Designing a minibinder for YtxJ

The target is the bacillithiol system redox-active protein YtxJ from Membranihabitans.

Target sequence: MKNIKELQSTEDLDLLIERSKEKPQIIFKHSTSCSISAFVKNRVYKQLKSDSQDLDFNYLDLIQYRNISNLIADRFQVIHESPQIIVVSKGQSIYNASHLDISMDALPVVLEKIS

Starting binder, 69 residues: NKKEKKEDLLRQLKEELKKKKKDGKMSKIVLRYGDVETEIENDEEDDDFLINFLKEMIKEVKKLIKELQ

Predicted structure:
């Protein structure tokens, strides 16, 4: 079972950025009020359970923590979408995908390019 | 193709909505997008959760398909 961290403060985001210097950090932005976001979340979490790869996965509730979502868009220069996945390495966004295009199958390829 | 995957999902959603309206006891559905199956379960405290989920998904997927045109 993989541990999923939740982003609930600007300090959490700062710590994520520091961790990204050693290991890529995955941010999953989710809206609790949207059916596509719920569908995508269920799909992502099923793939996480079946994947043996050790990934640093960080969840953001967009409805409760809009200020953090705004900071992510500004800090990483990524246009906000919901749902959205962002991969951060060495403090920079190196990949993002949104809506039904989100797939954990794309991540091994992205992560190999930076290793 | 991304449009074809979304159109297939839309077809599945419409079929599941018809099934749920016909069979009120249906407590979960399975949807496929690409090679991945996803299970959505009804909420024990909200009998209408699956119907509302399906209606909202149909609306949002139609919107996404329109944006690809």
């Amino acid at each position: 079972m993989k541990n999923i961290k939740e982003l609930q403060s600007t300090e959490d985001l700062d710590l994520l950025i520091e961790r990204s210097k050693e290991k890529p950090q995955i941010i999953f932005k989710h809206s609790t009020s949207c059916s596509i976001s719920a569908f995508v979340k269920n799909r992502v979490y099923k793939q996480l359970k079946s994947d043996s790869q050790d990934l640093d996965f960080n969840y953001l509730d967009l409805i409760q923590y809009r200020n953090i979502s705004n900071l992510i868009a500004d800090r990483f220069q990524v246009i906000h979408e919901s749902p959205q996945i962002i991969v951060v390495s060495k403090g920079q966004s190196i990949y993002n995908a949104s809506h039904l295009d989100i797939s954990m199958d794309a991540l091994p390829v992205v992560l190999e390019k930076i290793s | 193709n991304k449009k074809e995957k979304k159109e297939d999902l839309l077809r599945q959603l419409k079929e599941e909505l018809k099934k749920k309206k016909k069979d009120g006891k249906m407590s979960k559905i399975v949807l496929r997008y690409g090679d991945v199956e996803t299970e959505i379960e009804n909420d024990e405290e909200d009998d209408d959760f699956l119907i509302n989920f399906l209606k909202e998904m149909i609306k949002e997927v139609k919107k996404l398909i329109k944006e690809l045109q």

Every structure and binding effect described here is computed by a model, not measured.

1. Would I40→Y with L64→W improve the starting binder, our first reference? Binder I40, on the second strand, grazes target F39 and N42, while L64, on the second helix, rests against target I36 and L100. Result: Probably not; predicted binding is worse. The model cannot place this candidate reliably on the target. The two large rings may crowd the interface, though either could be responsible.

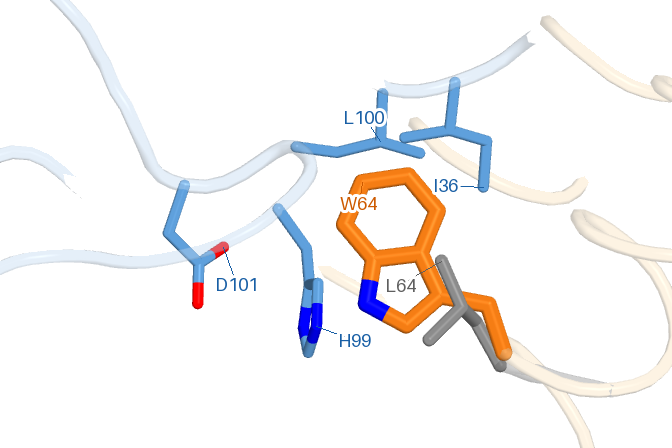
L64→W near target I36 and L100, with the old side chain gray, the new one orange and target residues blue. These views use one predicted model apiece and draw its polar contacts as dashes; only those that persist from model to model count as bonds in the text.

2. Should L64→P be avoided? This time the binder leucine that meets target I36 and L100 is the only residue edited. Result: Yes, predicted binding drops, and the docking becomes uncertain. Proline lacks leucine's reach and a backbone NH for helical hydrogen bonding, so it probably both removes a hydrophobic contact and disturbs the helix.

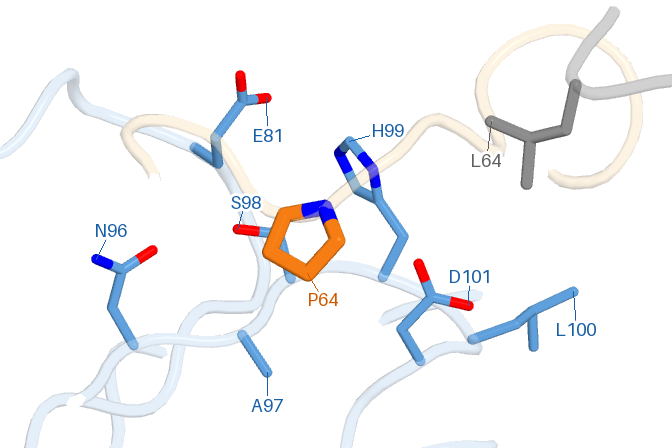
L64→P near target H99, L100 and D101.

3. Should I prioritize a candidate with K2→I, K6→R, L9→R and E60→P? On the binder's first helix, K2 and K6 form salt bridges to target D101, K6 and L9 touch target L100, and L9 also meets target F39. Binder E60, on the second helix, lies against target I36. Result: No, deprioritize it; predicted binding falls, with no dependable bound structure. A lost salt bridge, a charge on a hydrophobic patch and a proline within a helix are all plausible causes.

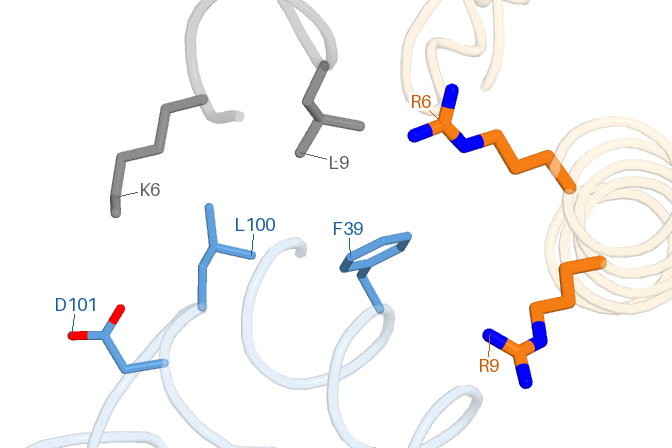
L9→R and K6→R near target F39, L100 and D101.

4. Would R32→E with M57→F make the binder better? Binder R32, on the first strand, has no lasting contact with the target, whereas M57, on the second helix, sits against target S35, I36 and F39. Result: Probably, yes; predicted binding improves, and this becomes the reference. F57 keeps those partners, reaches target L100 and hydrogen-bonds through its backbone to target S35. Binder T38 now touches target R43, while E56 loses its hydrogen bond to target S35. A rigid aromatic ring may fill this hydrophobic spot better than methionine, although E32, still away from the target, could contribute indirectly.

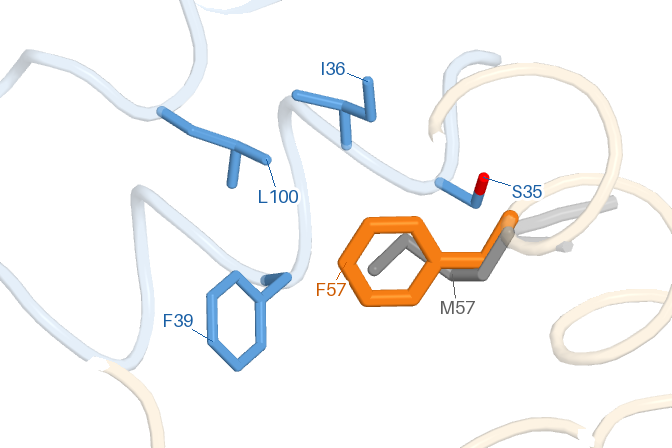
M57→F among target S35, I36, F39 and L100.

5. Should E56→R be avoided? The edit reverses the charge of a residue on the binder's second helix that leans on target S35. Result: No, it boosts predicted binding and gives a new reference. R56 still touches target S35, and its neighbors engage more closely: the backbone of binder F53 hydrogen-bonds to that serine, and binder E60 contacts it and bonds to its backbone. The benefit may come from how the whole helix settles, since arginine itself gains no partner.

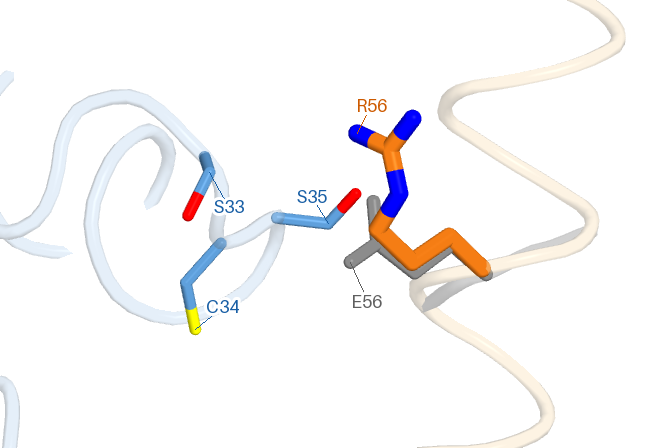
E56→R beside target S33, C34 and S35.

6. Should I prioritize E37→R? Binder E37, on the second strand, makes a hydrogen bond from its backbone to target K46. Result: No; predicted binding falls sharply, and the model loses confidence in the complex. Arginine could in principle keep a backbone bond, so the likelier problem is replacing a negative charge with a positive one beside the target's lysine.

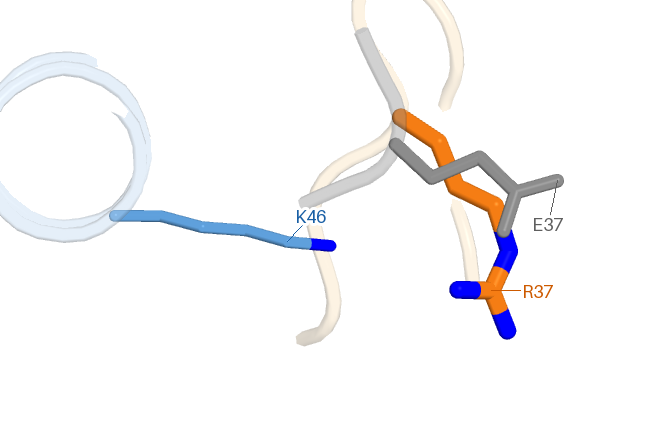
E37→R beside target K46.

7. Would R56→K make the binder better? The binder's arginine rests on target S35, and lysine carries the same charge. Result: Probably not; predicted binding looks worse. K56 retains that contact and even adds a hydrogen bond to the backbone of target S33, so the contacts do not explain the decline. Positive charge alone does not seem to be what this position needs.

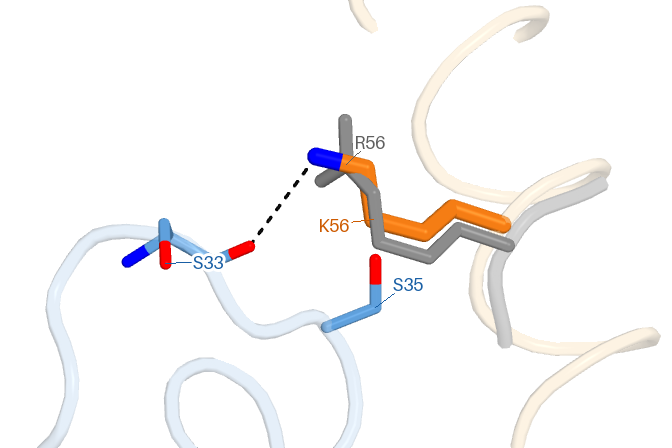
R56→K beside target S33 and S35.

8. Should F57→Q with V61→L be avoided? On the binder's second helix, F57 covers target S35, I36 and F39, and V61 only brushes target I36 and L100. Result: Yes, predicted binding drops steeply, leaving no trustworthy placement. A polar amide is probably a poor substitute for a ring among these mostly hydrophobic partners, though the larger residue at 61 may also interfere.

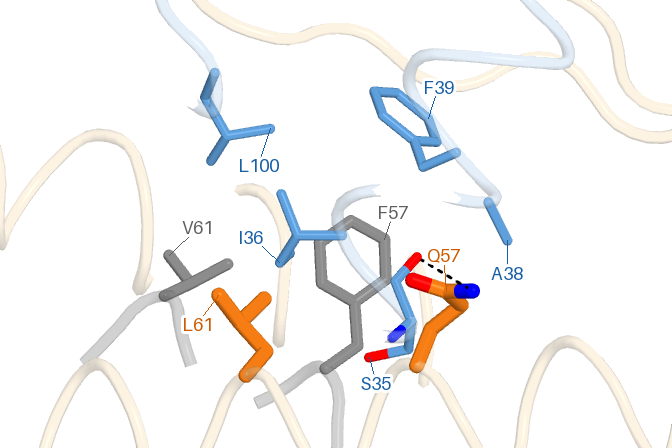
F57→Q and V61→L near target S35, I36, F39 and L100.

9. Should I prioritize F53→H with L64→I? Binder F53 lies against target S35 and bonds to it through its backbone, while L64 now touches target I36, H99 and L100. Result: No, deprioritize it; predicted binding is much weaker and the binder's position is unresolved. Histidine is more polar than phenylalanine, and isoleucine branches closer to the backbone than leucine, so either might unsettle the second helix.

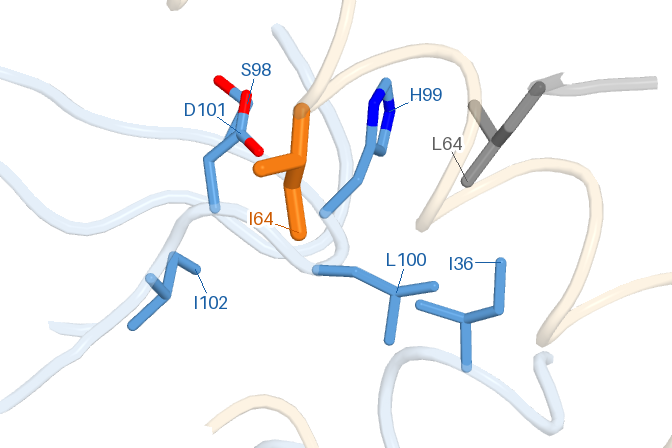
L64→I near target I36, H99 and L100.

10. Would L9→F, E37→K, F57→M and L64→I together make the binder better? Binder L9 touches target L100, E37 bonds to target K46, F57 covers target S35, I36 and F39, and L64 meets target I36, H99 and L100. Result: Probably not; it looks far worse in the prediction, with no convincing complex. Lysine at 37 repeats the charge reversal of candidate 6, and methionine undoes part of candidate 4. Both are suspects, but neither is isolated here.

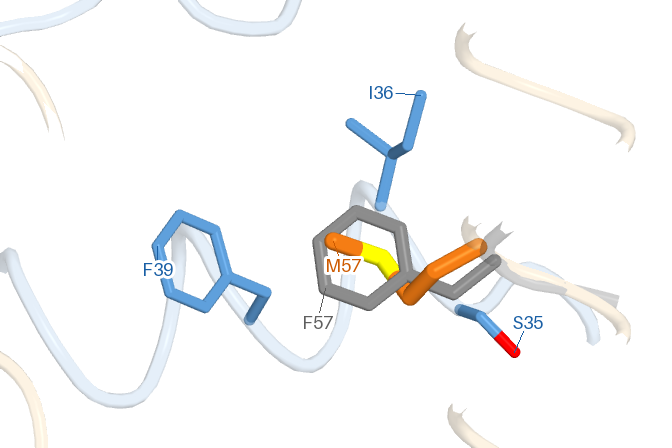
F57→M beside target S35, I36 and F39.

11. Should L9→K with R56→Q be avoided? Binder L9 makes a hydrophobic contact with target L100, and R56 sits against target S35. Result: Yes, predicted binding drops heavily, and the model finds no reliable fit. As in candidate 3, a charge replaces the leucine at 9, which may spoil its packing against the target or within the binder. This pair alone cannot clear glutamine.

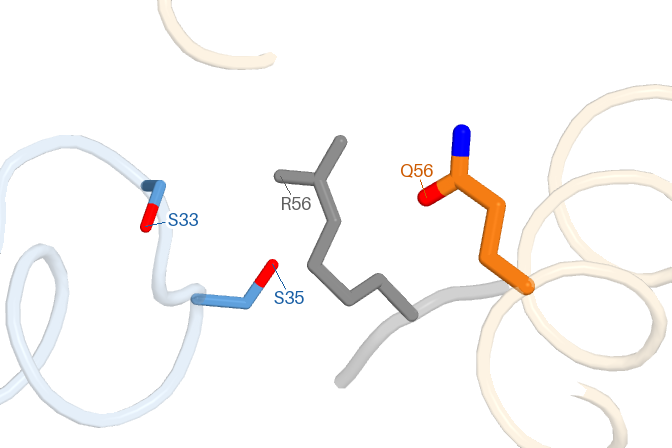
R56→Q near target S33 and S35.

12. Should I prioritize F53→R with V61→I? Binder F53 contacts and hydrogen-bonds to target S35, and V61 lies just within reach of target I36 and L100. Result: No; predicted binding falls a long way, and the docking is unreliable. Trading a ring for a flexible charged chain may remove support for the helix, or there may be little room at 61. The two effects cannot be separated.

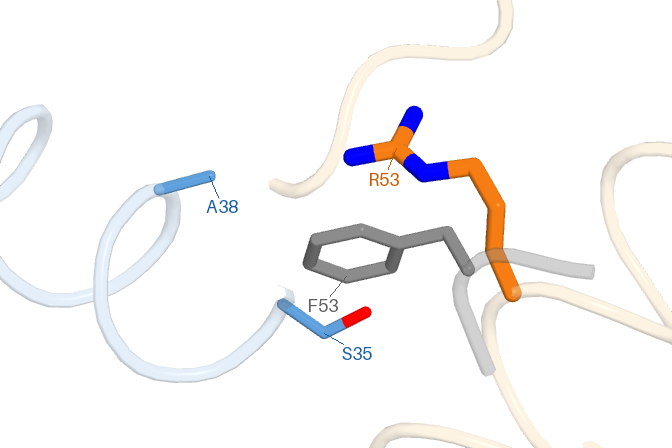
F53→R near target S35 and A38.

13. Would T38→S, F53→V, E60→H and V61→I make the binder better? Binder T38, on the second strand, touches target F39, N42 and R43. Binder F53 meets target S35, E60 hydrogen-bonds to the backbone of target S35 and I36, and V61 skims target I36 and L100. Result: Probably not; predicted binding is far worse, without a credible bound arrangement. Smaller residues at 38 and 53 offer less surface, and histidine may not reproduce glutamate's hydrogen bonds, but the blame could lie with any of the four.

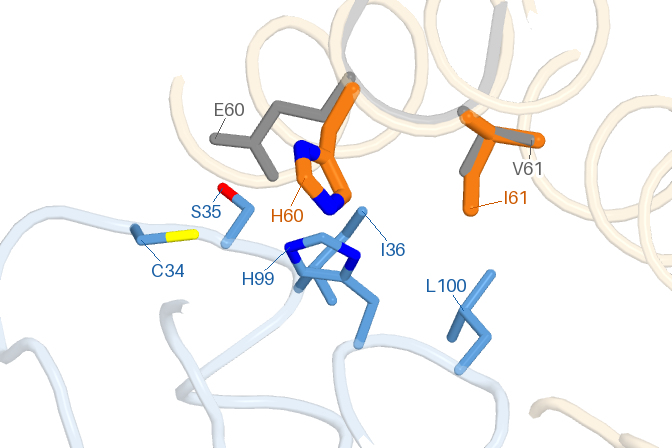
E60→H and V61→I near target C34, S35, I36 and L100.

14. Should K3→L with L31→I be avoided? Binder K3, on the first helix, makes no consistent target contact, and L31, on the first strand, rests on target F39. Result: No, the pair boosts predicted binding and becomes the reference. L3 stays clear of the target and I31 keeps its partner. New hydrogen bonds link the backbone of binder Y33 to target R43, and binder R56 to target S35. Isoleucine favors strands and may steady this one, though L3 could share the credit.

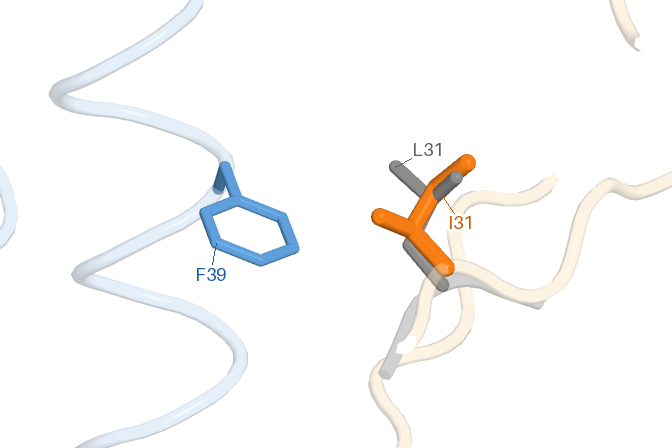
L31→I beside target F39.

15. Should I prioritize I31→L, T38→S, R56→K and E60→D? Binder I31 and T38 both touch target F39, with T38 also meeting target N42 and R43. Binder R56 bonds to target S35, and E60 lies along target C34, S35 and I36, bonding to the backbone of the last two. Result: No, deprioritize it; predicted binding falls greatly and no placement is dependable. Each swap is chemically mild, yet lysine at 56 has already lost ground alone, and the shorter aspartate may not reach the target backbone.

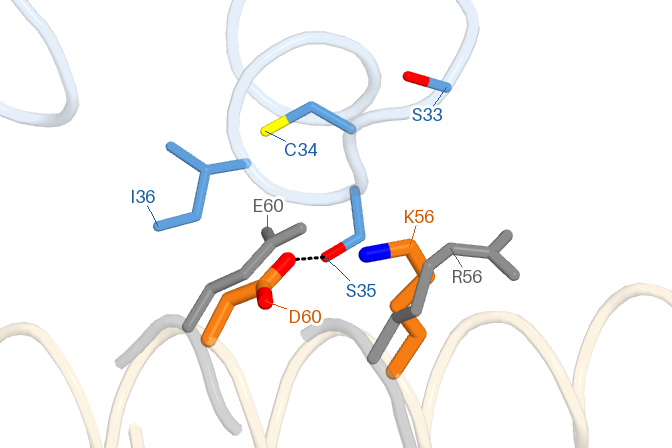
E60→D and R56→K near target S33, C34, S35 and I36.

16. Would K20→V make the binder better? Binder K20 sits on the first helix, with no persistent contact to the target. Result: Probably, yes; predicted binding improves, and V20 joins the reference. Valine does not engage the target either, so contacts offer no explanation. An indirect effect on the binder's own fold is possible.

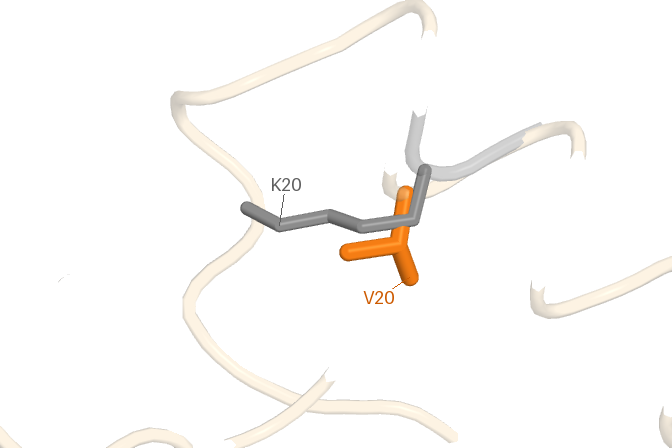
K20→V, with no target residue close enough to be drawn.

17. Should V36→Q with F57→V be avoided? Binder V36, on the second strand, leans on target R43, and F57 spans target S35, I36 and F39. Result: Yes, predicted binding drops markedly, and the model cannot settle on a complex. Valine is hydrophobic but probably too short to fill the ring's place at 57. Losing a strand-favoring residue at 36 may matter too.

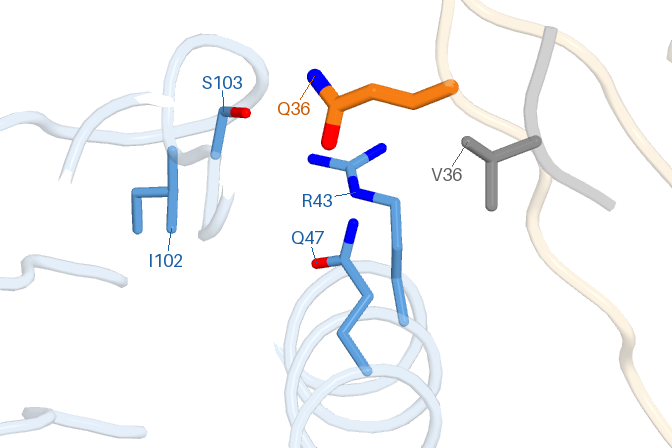
V36→Q near target R43 and Q47.

18. Should I prioritize K5→M with R56→Q? Binder K5, on the first helix, has no regular target partner, while R56 touches and hydrogen-bonds to target S35. Result: No particular reason; predicted binding is about the same, so the reference stays. M5 remains off the interface. Q56 preserves both interactions with target S35 and adds a bond to the backbone of target S33. A neutral amide seems able to stand in for arginine, which points to L9→K as the likelier problem in candidate 11.

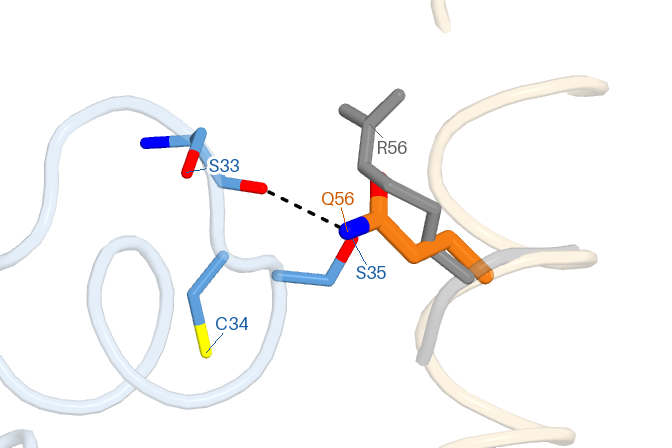
R56→Q beside target S33, C34 and S35.

19. Would K6→H, M26→P, E44→P and R56→Q make the binder better? Binder K6 touches target L100, M26 and E44 lie in loops without stable target contacts, and R56 bonds to target S35. Result: Probably, yes; predicted binding rises, and all four edits are kept. H6 still meets target L100, and Q56 touches target S35 without the hydrogen bond. Binder I40 shifts its contact from target N42 to F39. The prolines do not engage the target but may stiffen their loops, although no single edit can be credited.

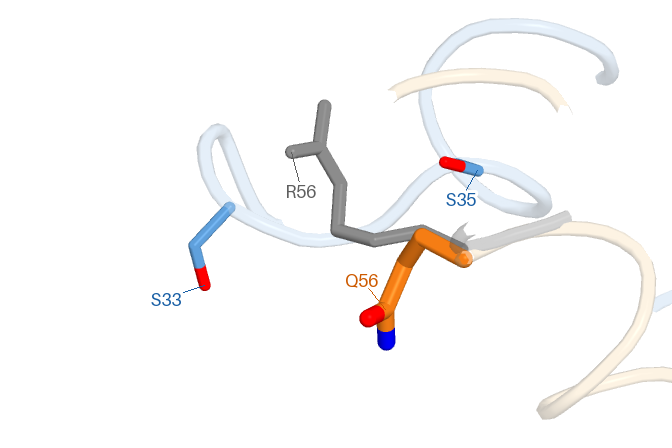
R56→Q near target S33 and S35.

Candidate 19 is the best design overall, with a confidently modelled interface and predicted binding far better than at the start. It carries K3→L, K6→H, K20→V, M26→P, L31→I, R32→E, E44→P, E56→Q and M57→F.

Final binder: NKLEKHEDLLRQLKEELKKVKKDGKPSKIVIEYGDVETEIENDPEDDDFLINFLKQFIKEVKKLIKELQ

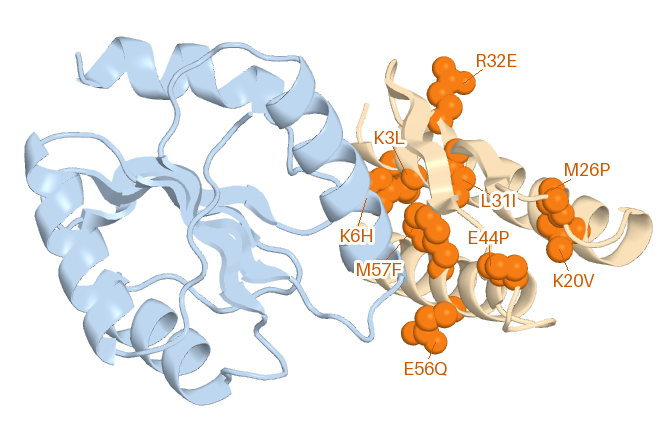
The final complex, with the target pale blue, the binder pale orange and side chains that differ from the start as orange spheres.

The predictions favor a binder that covers target I36, F39 and L100 with well-fitted hydrophobic side chains: phenylalanine at binder position 57, leucine at 9 and 64, and isoleucine at 31, supported by Y33 and I40. Around target S35, they favor keeping binder F53 and a glutamate at 60 that reaches the target backbone, with arginine or glutamine at 56. At the edges, binder K2 pairs with target D101, H6 meets target L100, and V36 and T38 lie against target R43. Many of these preferences rest on grouped edits or modelled contacts alone.

The clearest things to avoid, each predicted to weaken binding by itself, are proline at binder position 64, lysine in place of arginine at 56, and arginine at 37 near target K46. Candidates with a positive charge at 9, a replacement for F53 or F57, or a larger residue at 61 also fare poorly in the predictions, though always alongside other edits.